# Editing a nanobody against a MarR family regulator

The target is a MarR family transcriptional regulator from Cyanobacteriota.

Target sequence: MASDKIDRILEQWQQELPQVNVAPLAVTGRLLRIARLLEKQRETLLAKYGLSVWSFDVLATLRRQGPPYQLKPTDLYSLLMLSSGAMTNRIDRLEQDGIVVRSRSGSDRRSVIVQLTPKGIALADAVMPVLFAQEGALLSEFATPEEVERLVPLLRRLLLAMDAAE

Starting nanobody, numbered sequentially along the chain: DVQLVESGGGLVQAGGSLGLSCAASGTLAGINVMGWYRQAPGKQREMVATSASPGETAYADSAKGRFTISRDNAKNTVYLQMNSLKPEDTAVYYCNYLQIDSSGRVSEYWGQGTQVTVSS

Predicted complex (target, then binder):
Amino acid sequence: MASDKIDRILEQWQQELPQVNVAPLAVTGRLLRIARLLEKQRETLLAKYGLSVWSFDVLATLRRQGPPYQLKPTDLYSLLMLSSGAMTNRIDRLEQDGIVVRSRSGSDRRSVIVQLTPKGIALADAVMPVLFAQEGALLSEFATPEEVERLVPLLRRLLLAMDAAE
Amino acid sequence: DVQLVESGGGLVQAGGSLGLSCAASGTLAGINVMGWYRQAPGKQREMVATSASPGETAYADSAKGRFTISRDNAKNTVYLQMNSLKPEDTAVYYCNYLQIDSSGRVSEYWGQGTQVTVSS
């Protein structure tokens, strides 16, 4: 059986802290490393479209709302789990690039709305199939469809226990 | 391998009108988005209006009701009619062309810009 870097780390901790239960690291250490590797792969792909992971996250969140692909900034910030300052900077950058616009609701002019432009929609529609194909290919190299089906409910249960949100 | 030719800028009095045009040539895809952006001195570039082929248009809040984007798809040309011009509309206006080829590859091109100056 092939070993990975987490196997080595577990061995080191077992030697250095023999009275501590380090077994949970077999799961948590791998989740952390896999998340970093997935984010790196996404960064590389998205750069071909002039996007970063953060700008893509905004674009994708708006795109999946359905027409007219809009959200209030507070809803967008909540869905992305970001501070208001970080979100404002991201929206400013996307607006400069013509990917989103800020506008006021016709009935409530104090309400600001962030909406995808035709450029933003075109970028989302170009990038999403390629991203899904890349990650689908990764999964098929390492897991059968049946294994993926078994993995999903375990990950969902962990995510619910941690009270995490997208 | 897309070339953009902009025209129509100039000096105009406040309250006046100008029309801009931008023709795209070269290896063009049927799915594209054309648009107008502007950059005033000391400010960041901002979107003014975009028009997809096929698809919809979008306008920045500052342009709504005063500016109209239109396309002639047969000539691969986009137009911006600017009415009720204000001194704050003074900027270099850039044409933008974004296309998606049949393989899903995205390419984006920018014009050299045309100056619009609105005097008070």

Every structure and binding outcome here is a computed prediction, and none has been measured.

## Gly104Pro/Val106Asn

This pair of CDR3 edits brings a large predicted loss, so the starting design remains the incumbent. There, binder Gly104 grazes target Tyr49 and Ala126, while Val106 rests against target Tyr49 and Leu123. The variant cannot be placed reliably. Proline restricts the backbone and asparagine makes a hydrophobic contact polar, so either could be responsible.

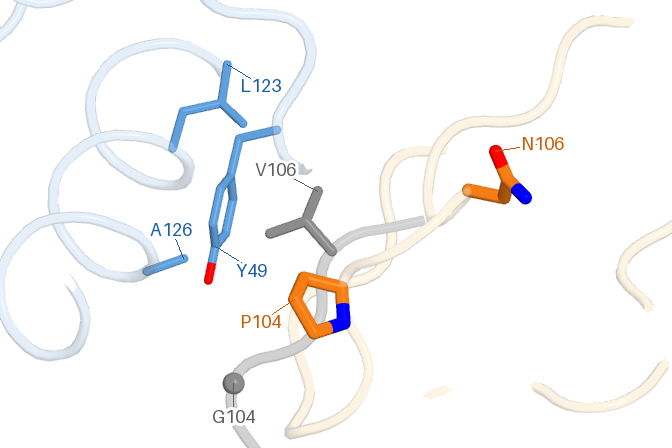
Gly104Pro/Val106Asn laid onto the incumbent's pose near target Tyr49, Leu123 and Ala126, with old side chains gray, new ones orange and target residues blue. Dashes in these pictures mark polar contacts in a single prediction; the text follows the consensus of the predictions, so the two can differ.

## Val33Trp/Ala58Met

The modelled interaction gets much weaker with Val33Trp/Ala58Met, and the edits are dropped. Binder Val33 in CDR1 lies against target Pro118 and Lys119, and Ala58 in CDR2 against target Thr117 and Pro118. Enlarging both leaves the binding geometry uncertain, perhaps through crowding around the target's proline.

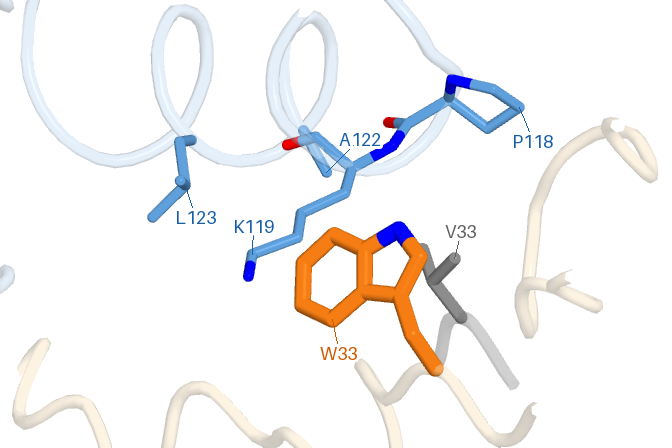
Val33Trp near target Pro118, Lys119, Ala122 and Leu123.

## Leu98Phe

Leu98Phe, in CDR3, comes out far ahead in the prediction and becomes the incumbent. Like the leucine, the phenylalanine meets Lys119 and Leu123 on a target helix, but its broad ring plausibly covers their hydrocarbon surfaces better.

The surrounding interface shifts too. Binder Ile100 reaches target Leu123, binder Asp61 hydrogen-bonds to the backbone of target Arg104, and binder Lys64 to target Ser103. Meanwhile, binder Val33 leaves target Lys119, binder Gln44 leaves target Gln96, and binder Arg45 loses its salt bridge to target Asp97.

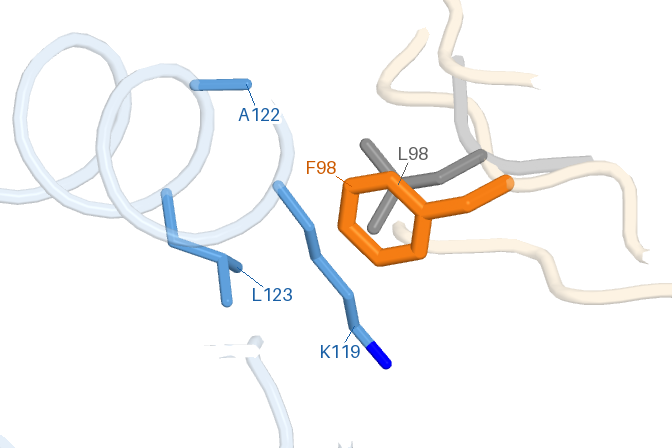
Leu98Phe beside target Lys119, Ala122 and Leu123.

## Glu56Lys

Glu56Lys is expected to hurt, and the glutamate stays. This CDR2 position only brushes target Pro118 with either side chain, so the contacts do not explain the cost of reversing its charge.

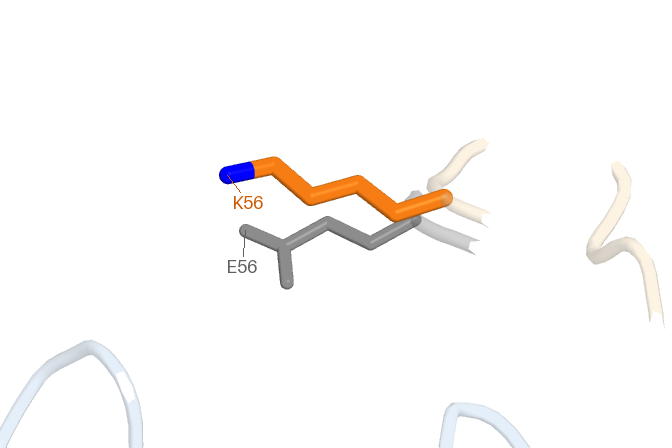
Glu56Lys, with no target residue close enough to be drawn.

## Tyr59Arg

With Tyr59Arg, the nanobody is expected to be a much weaker binder, so the incumbent stands. Both side chains at this CDR2 position make only marginal contact with target Val101. However, the hydrogen bond between binder Lys64 and target Ser103 disappears, suggesting an indirect effect.

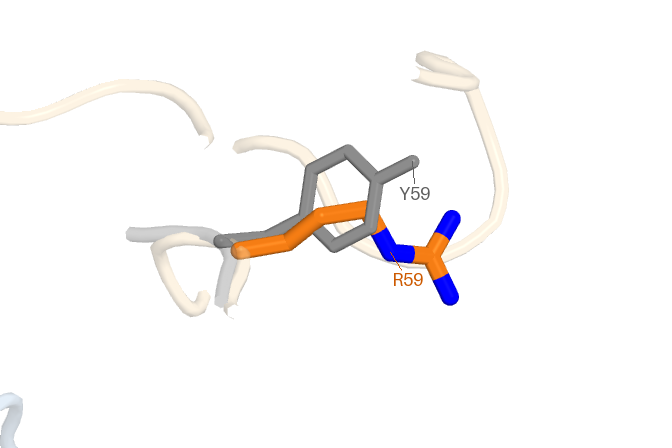
Tyr59Arg, with no target residue near enough to show.

## Tyr59Asp

Tyr59Asp also falls behind in the prediction, though less severely, and is discarded. Contact with target Val101 remains marginal, and binder Lys64 again loses its bond to target Ser103. Since both charges do poorly, the tyrosine may help hold this stretch of the binder in shape.

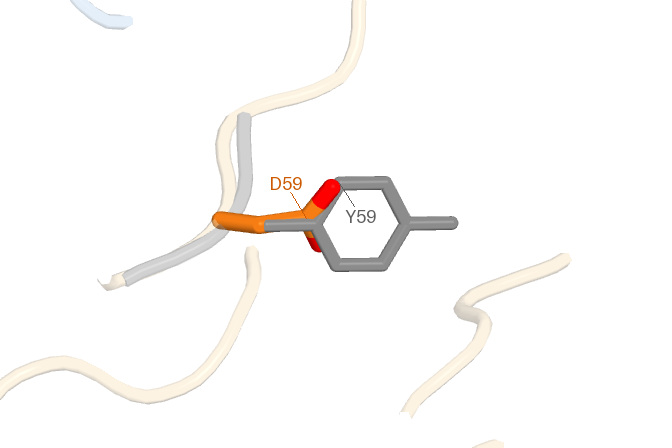
Tyr59Asp, with no target residue within drawing range.

## Thr57Lys

Thr57Lys leaves the modelled interaction essentially unchanged and is not adopted. Threonine and lysine alike only skim target Pro118 from CDR2, so the added charge seems to find neither a partner nor an obstacle.

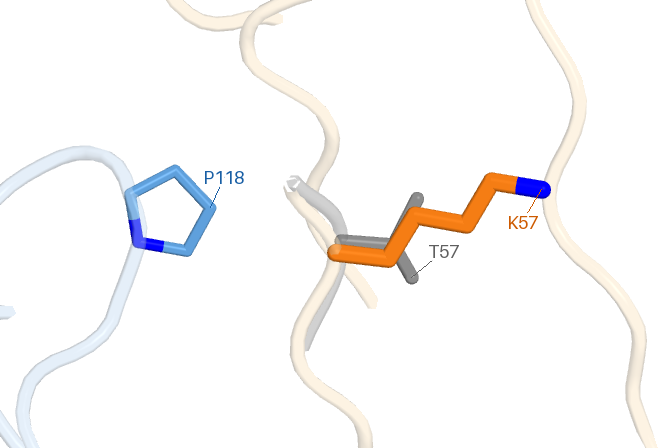
Thr57Lys near target Pro118.

## Val106Ile

Val106Ile gives a predicted loss, and valine is retained. The slightly larger side chain still leans on target Tyr49, but binder Ile100 loses target Leu123 and binder Lys64 loses its bond to target Ser103. The extra carbon may nudge the nanobody's fit.

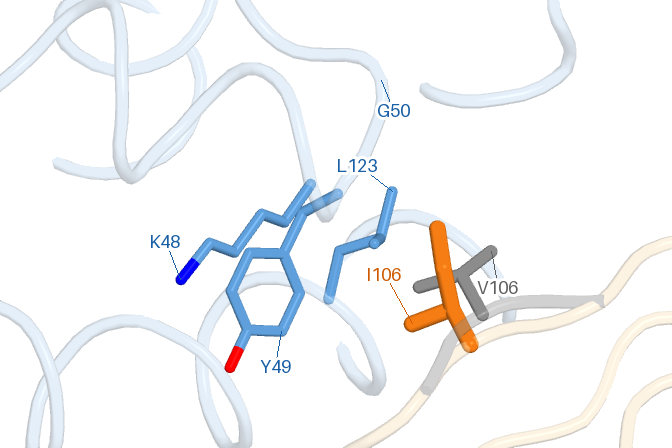
Val106Ile beside target Lys48, Tyr49, Gly50 and Leu123.

## Ala52Asn/Gly104Asp

The modelled interaction gets stronger with Ala52Asn/Gly104Asp, making this variant the incumbent. In CDR2, Asn52 settles against target Pro118, which the alanine hardly reached. In CDR3, Asp104 lies against target Tyr49 and hydrogen-bonds to it, where glycine only grazed it. A carboxylate is a natural partner for a tyrosine hydroxyl, but this variant cannot divide the credit between its edits.

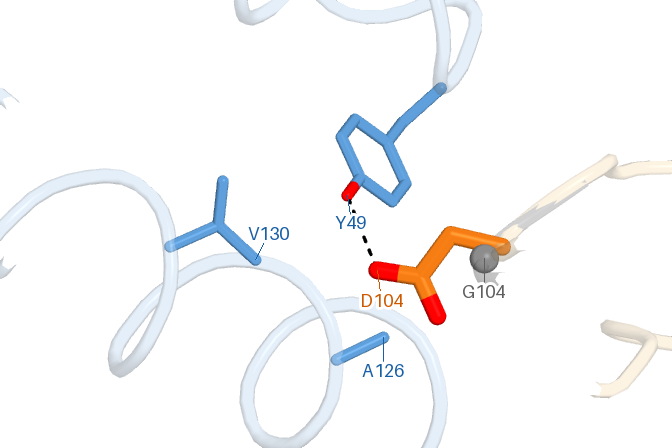
Gly104Asp near target Tyr49, Ala126 and Val130.

## Phe98Gln

A large predicted loss follows Phe98Gln, which is rejected. The ring that covers target Lys119 and Leu123 gives way to a flexible polar amide, and no dependable binding arrangement emerges. This patch appears to need a hydrophobic partner.

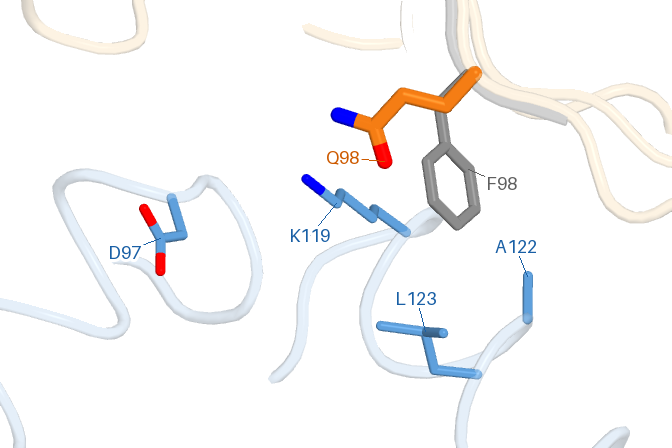
Phe98Gln laid onto the incumbent's pose near target Asp97, Lys119, Ala122 and Leu123.

## Asn52Tyr

Asn52Tyr comes out far behind in the prediction, so asparagine stays. The compact amide fits against target Pro118, whereas the tyrosine variant has no clear placement on the target. The space beside the proline is probably too tight for a ring.

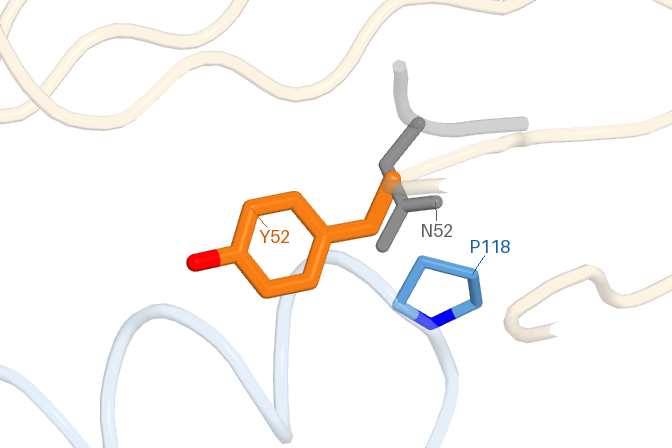
Asn52Tyr beside target Pro118.

## Val106Phe

Val106Phe weakens the modelled interaction and is set aside. Phenylalanine sits against target Tyr49 just as valine does. The contacts give no clear reason for the loss, but the added bulk gains no new partner.

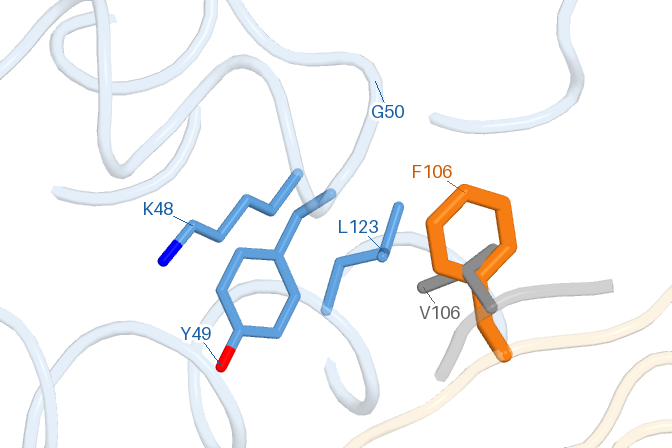
Val106Phe near target Lys48, Tyr49, Gly50 and Leu123.

## Phe98Leu/Glu108Phe

Together, Phe98Leu/Glu108Phe are expected to hurt badly, and the incumbent holds. The first removes the ring over target Lys119 and Leu123, and the second removes the CDR3 carboxylate that forms a salt bridge with that same lysine. The variant's position on the target becomes uncertain. Leucine has already proved less favorable at binder position 98, so the salt bridge's own value is unresolved.

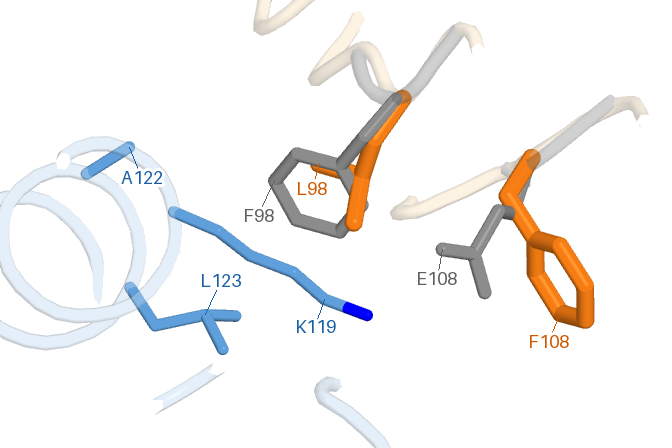
Phe98Leu/Glu108Phe laid onto the incumbent's pose near target Lys119, Ala122 and Leu123.

## Phe98Lys

Phe98Lys is expected to make a far weaker binder and is not kept. The prediction finds no convincing way to seat it. Lysine would replace the aromatic cover on target Leu123 and bring a positive charge near target Lys119, both plausibly unfavorable.

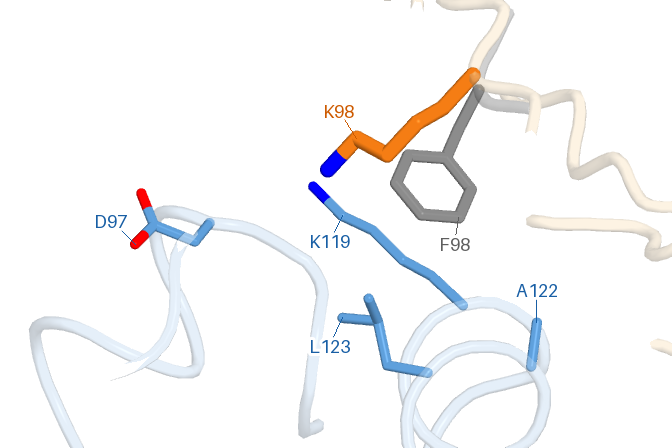
Phe98Lys laid onto the incumbent's pose near target Asp97, Lys119, Ala122 and Leu123.

## Val106Ile

On the incumbent carrying Asn52 and Asp104, Val106Ile comes out about level in the prediction, and valine stays. Isoleucine keeps the contact with target Tyr49, this time with no losses elsewhere. The cost of this edit seems to depend on the surrounding design, though it helps in neither setting.

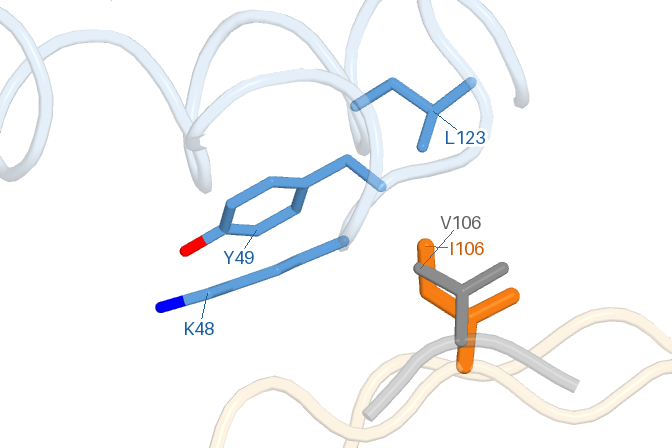
Val106Ile beside target Lys48, Tyr49 and Leu123.

## Phe98Leu/Asp104Leu

The modelled interaction gets much weaker with Phe98Leu/Asp104Leu, and neither edit is carried forward. Binder Leu98 keeps target Lys119 but misses Leu123. Binder Leu104 reaches target Pro129 and Val130, and now hydrogen-bonds to target Tyr49 through backbone. Binder Ile100 also loses target Leu123, and binder Asp61 loses target Ser103. The new hydrophobic contacts apparently cannot make up for these losses, though the blame cannot be split between the edits.

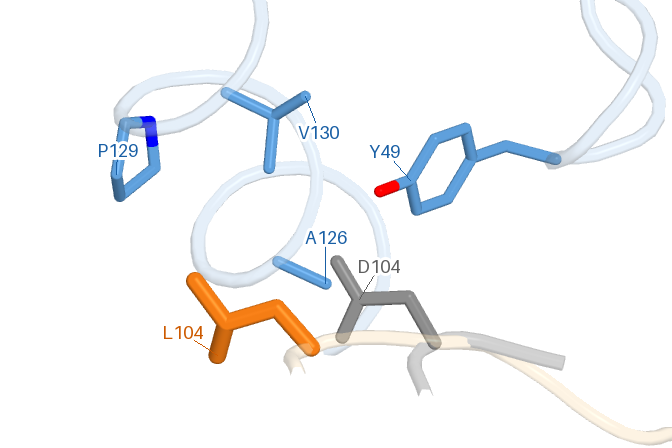
Asp104Leu near target Tyr49, Ala126, Pro129 and Val130.

## Ala29Phe/Asp104Gly

Ala29Phe/Asp104Gly produces a predicted loss, leaving the incumbent in place. Position 29 in CDR1 has no lasting target contact with either side chain. Glycine at binder position 104 gives up the hydrogen bond and close fit to target Tyr49, and binder Ile100 slips off target Leu123. Removing the aspartate is the likelier cause, although an indirect effect of Phe29 is possible.

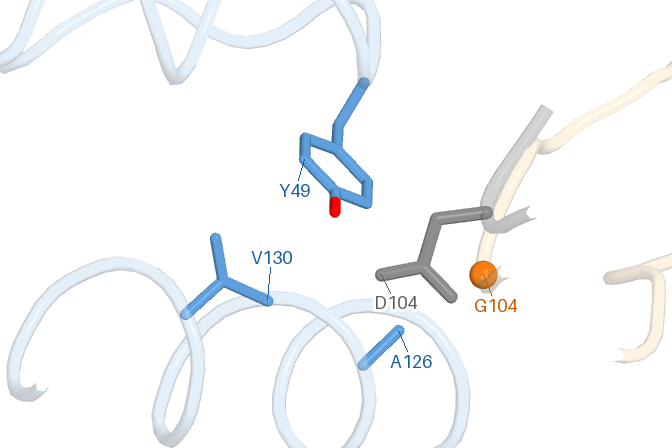
Asp104Gly near target Tyr49, Ala126 and Val130.

## The final design

The best design carries Ala52Asn/Leu98Phe/Gly104Asp. It is expected to be a much stronger binder than the starting nanobody, and its modelled interface is of moderate confidence.

Final sequence: DVQLVESGGGLVQAGGSLGLSCAASGTLAGINVMGWYRQAPGKQREMVATSNSPGETAYADSAKGRFTISRDNAKNTVYLQMNSLKPEDTAVYYCNYFQIDSSDRVSEYWGQGTQVTVSS

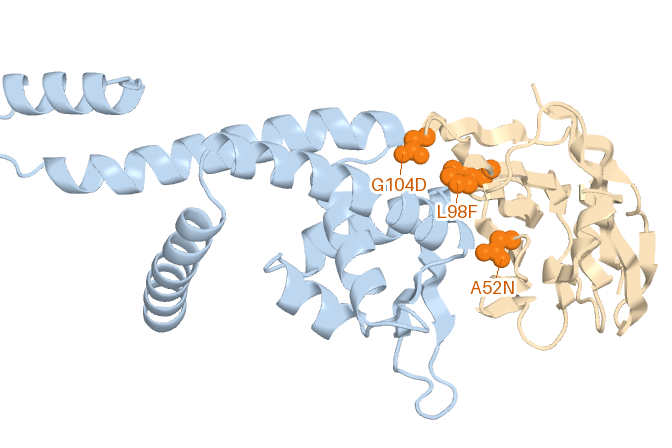
The final complex, with the target pale blue, the binder pale orange and side chains that differ from the start shown as orange spheres.

## What this target wants from a binder

The predictions favor hydrophobic cover on the target helix bearing Lys119, Ala122, Leu123 and Ala126. The clearest preference is for phenylalanine at binder position 98, where leucine, glutamine and lysine all do much worse. Binder Ile100 extends that cover, and Glu108 pairs with target Lys119.

At target Tyr49, they favor a hydrogen-bonding aspartate at binder position 104 and a compact valine at 106. Around target Thr117 and Pro118, small to medium side chains fit: binder Val33, Asn52 and Ala58. The support for Asn52 and Asp104 comes largely from their joint gain. The binder's framework completes the interface, with Tyr37 on target Gly98, Met47 on target Val101, and Asp61 on target Ser103 and the Arg104 backbone.

The predictions argue against bulky additions near target Pro118, a ring at binder position 106, and polar residues at binder position 98. They also favor keeping binder Glu56 and Tyr59, a reminder that residues with little direct contact can still matter.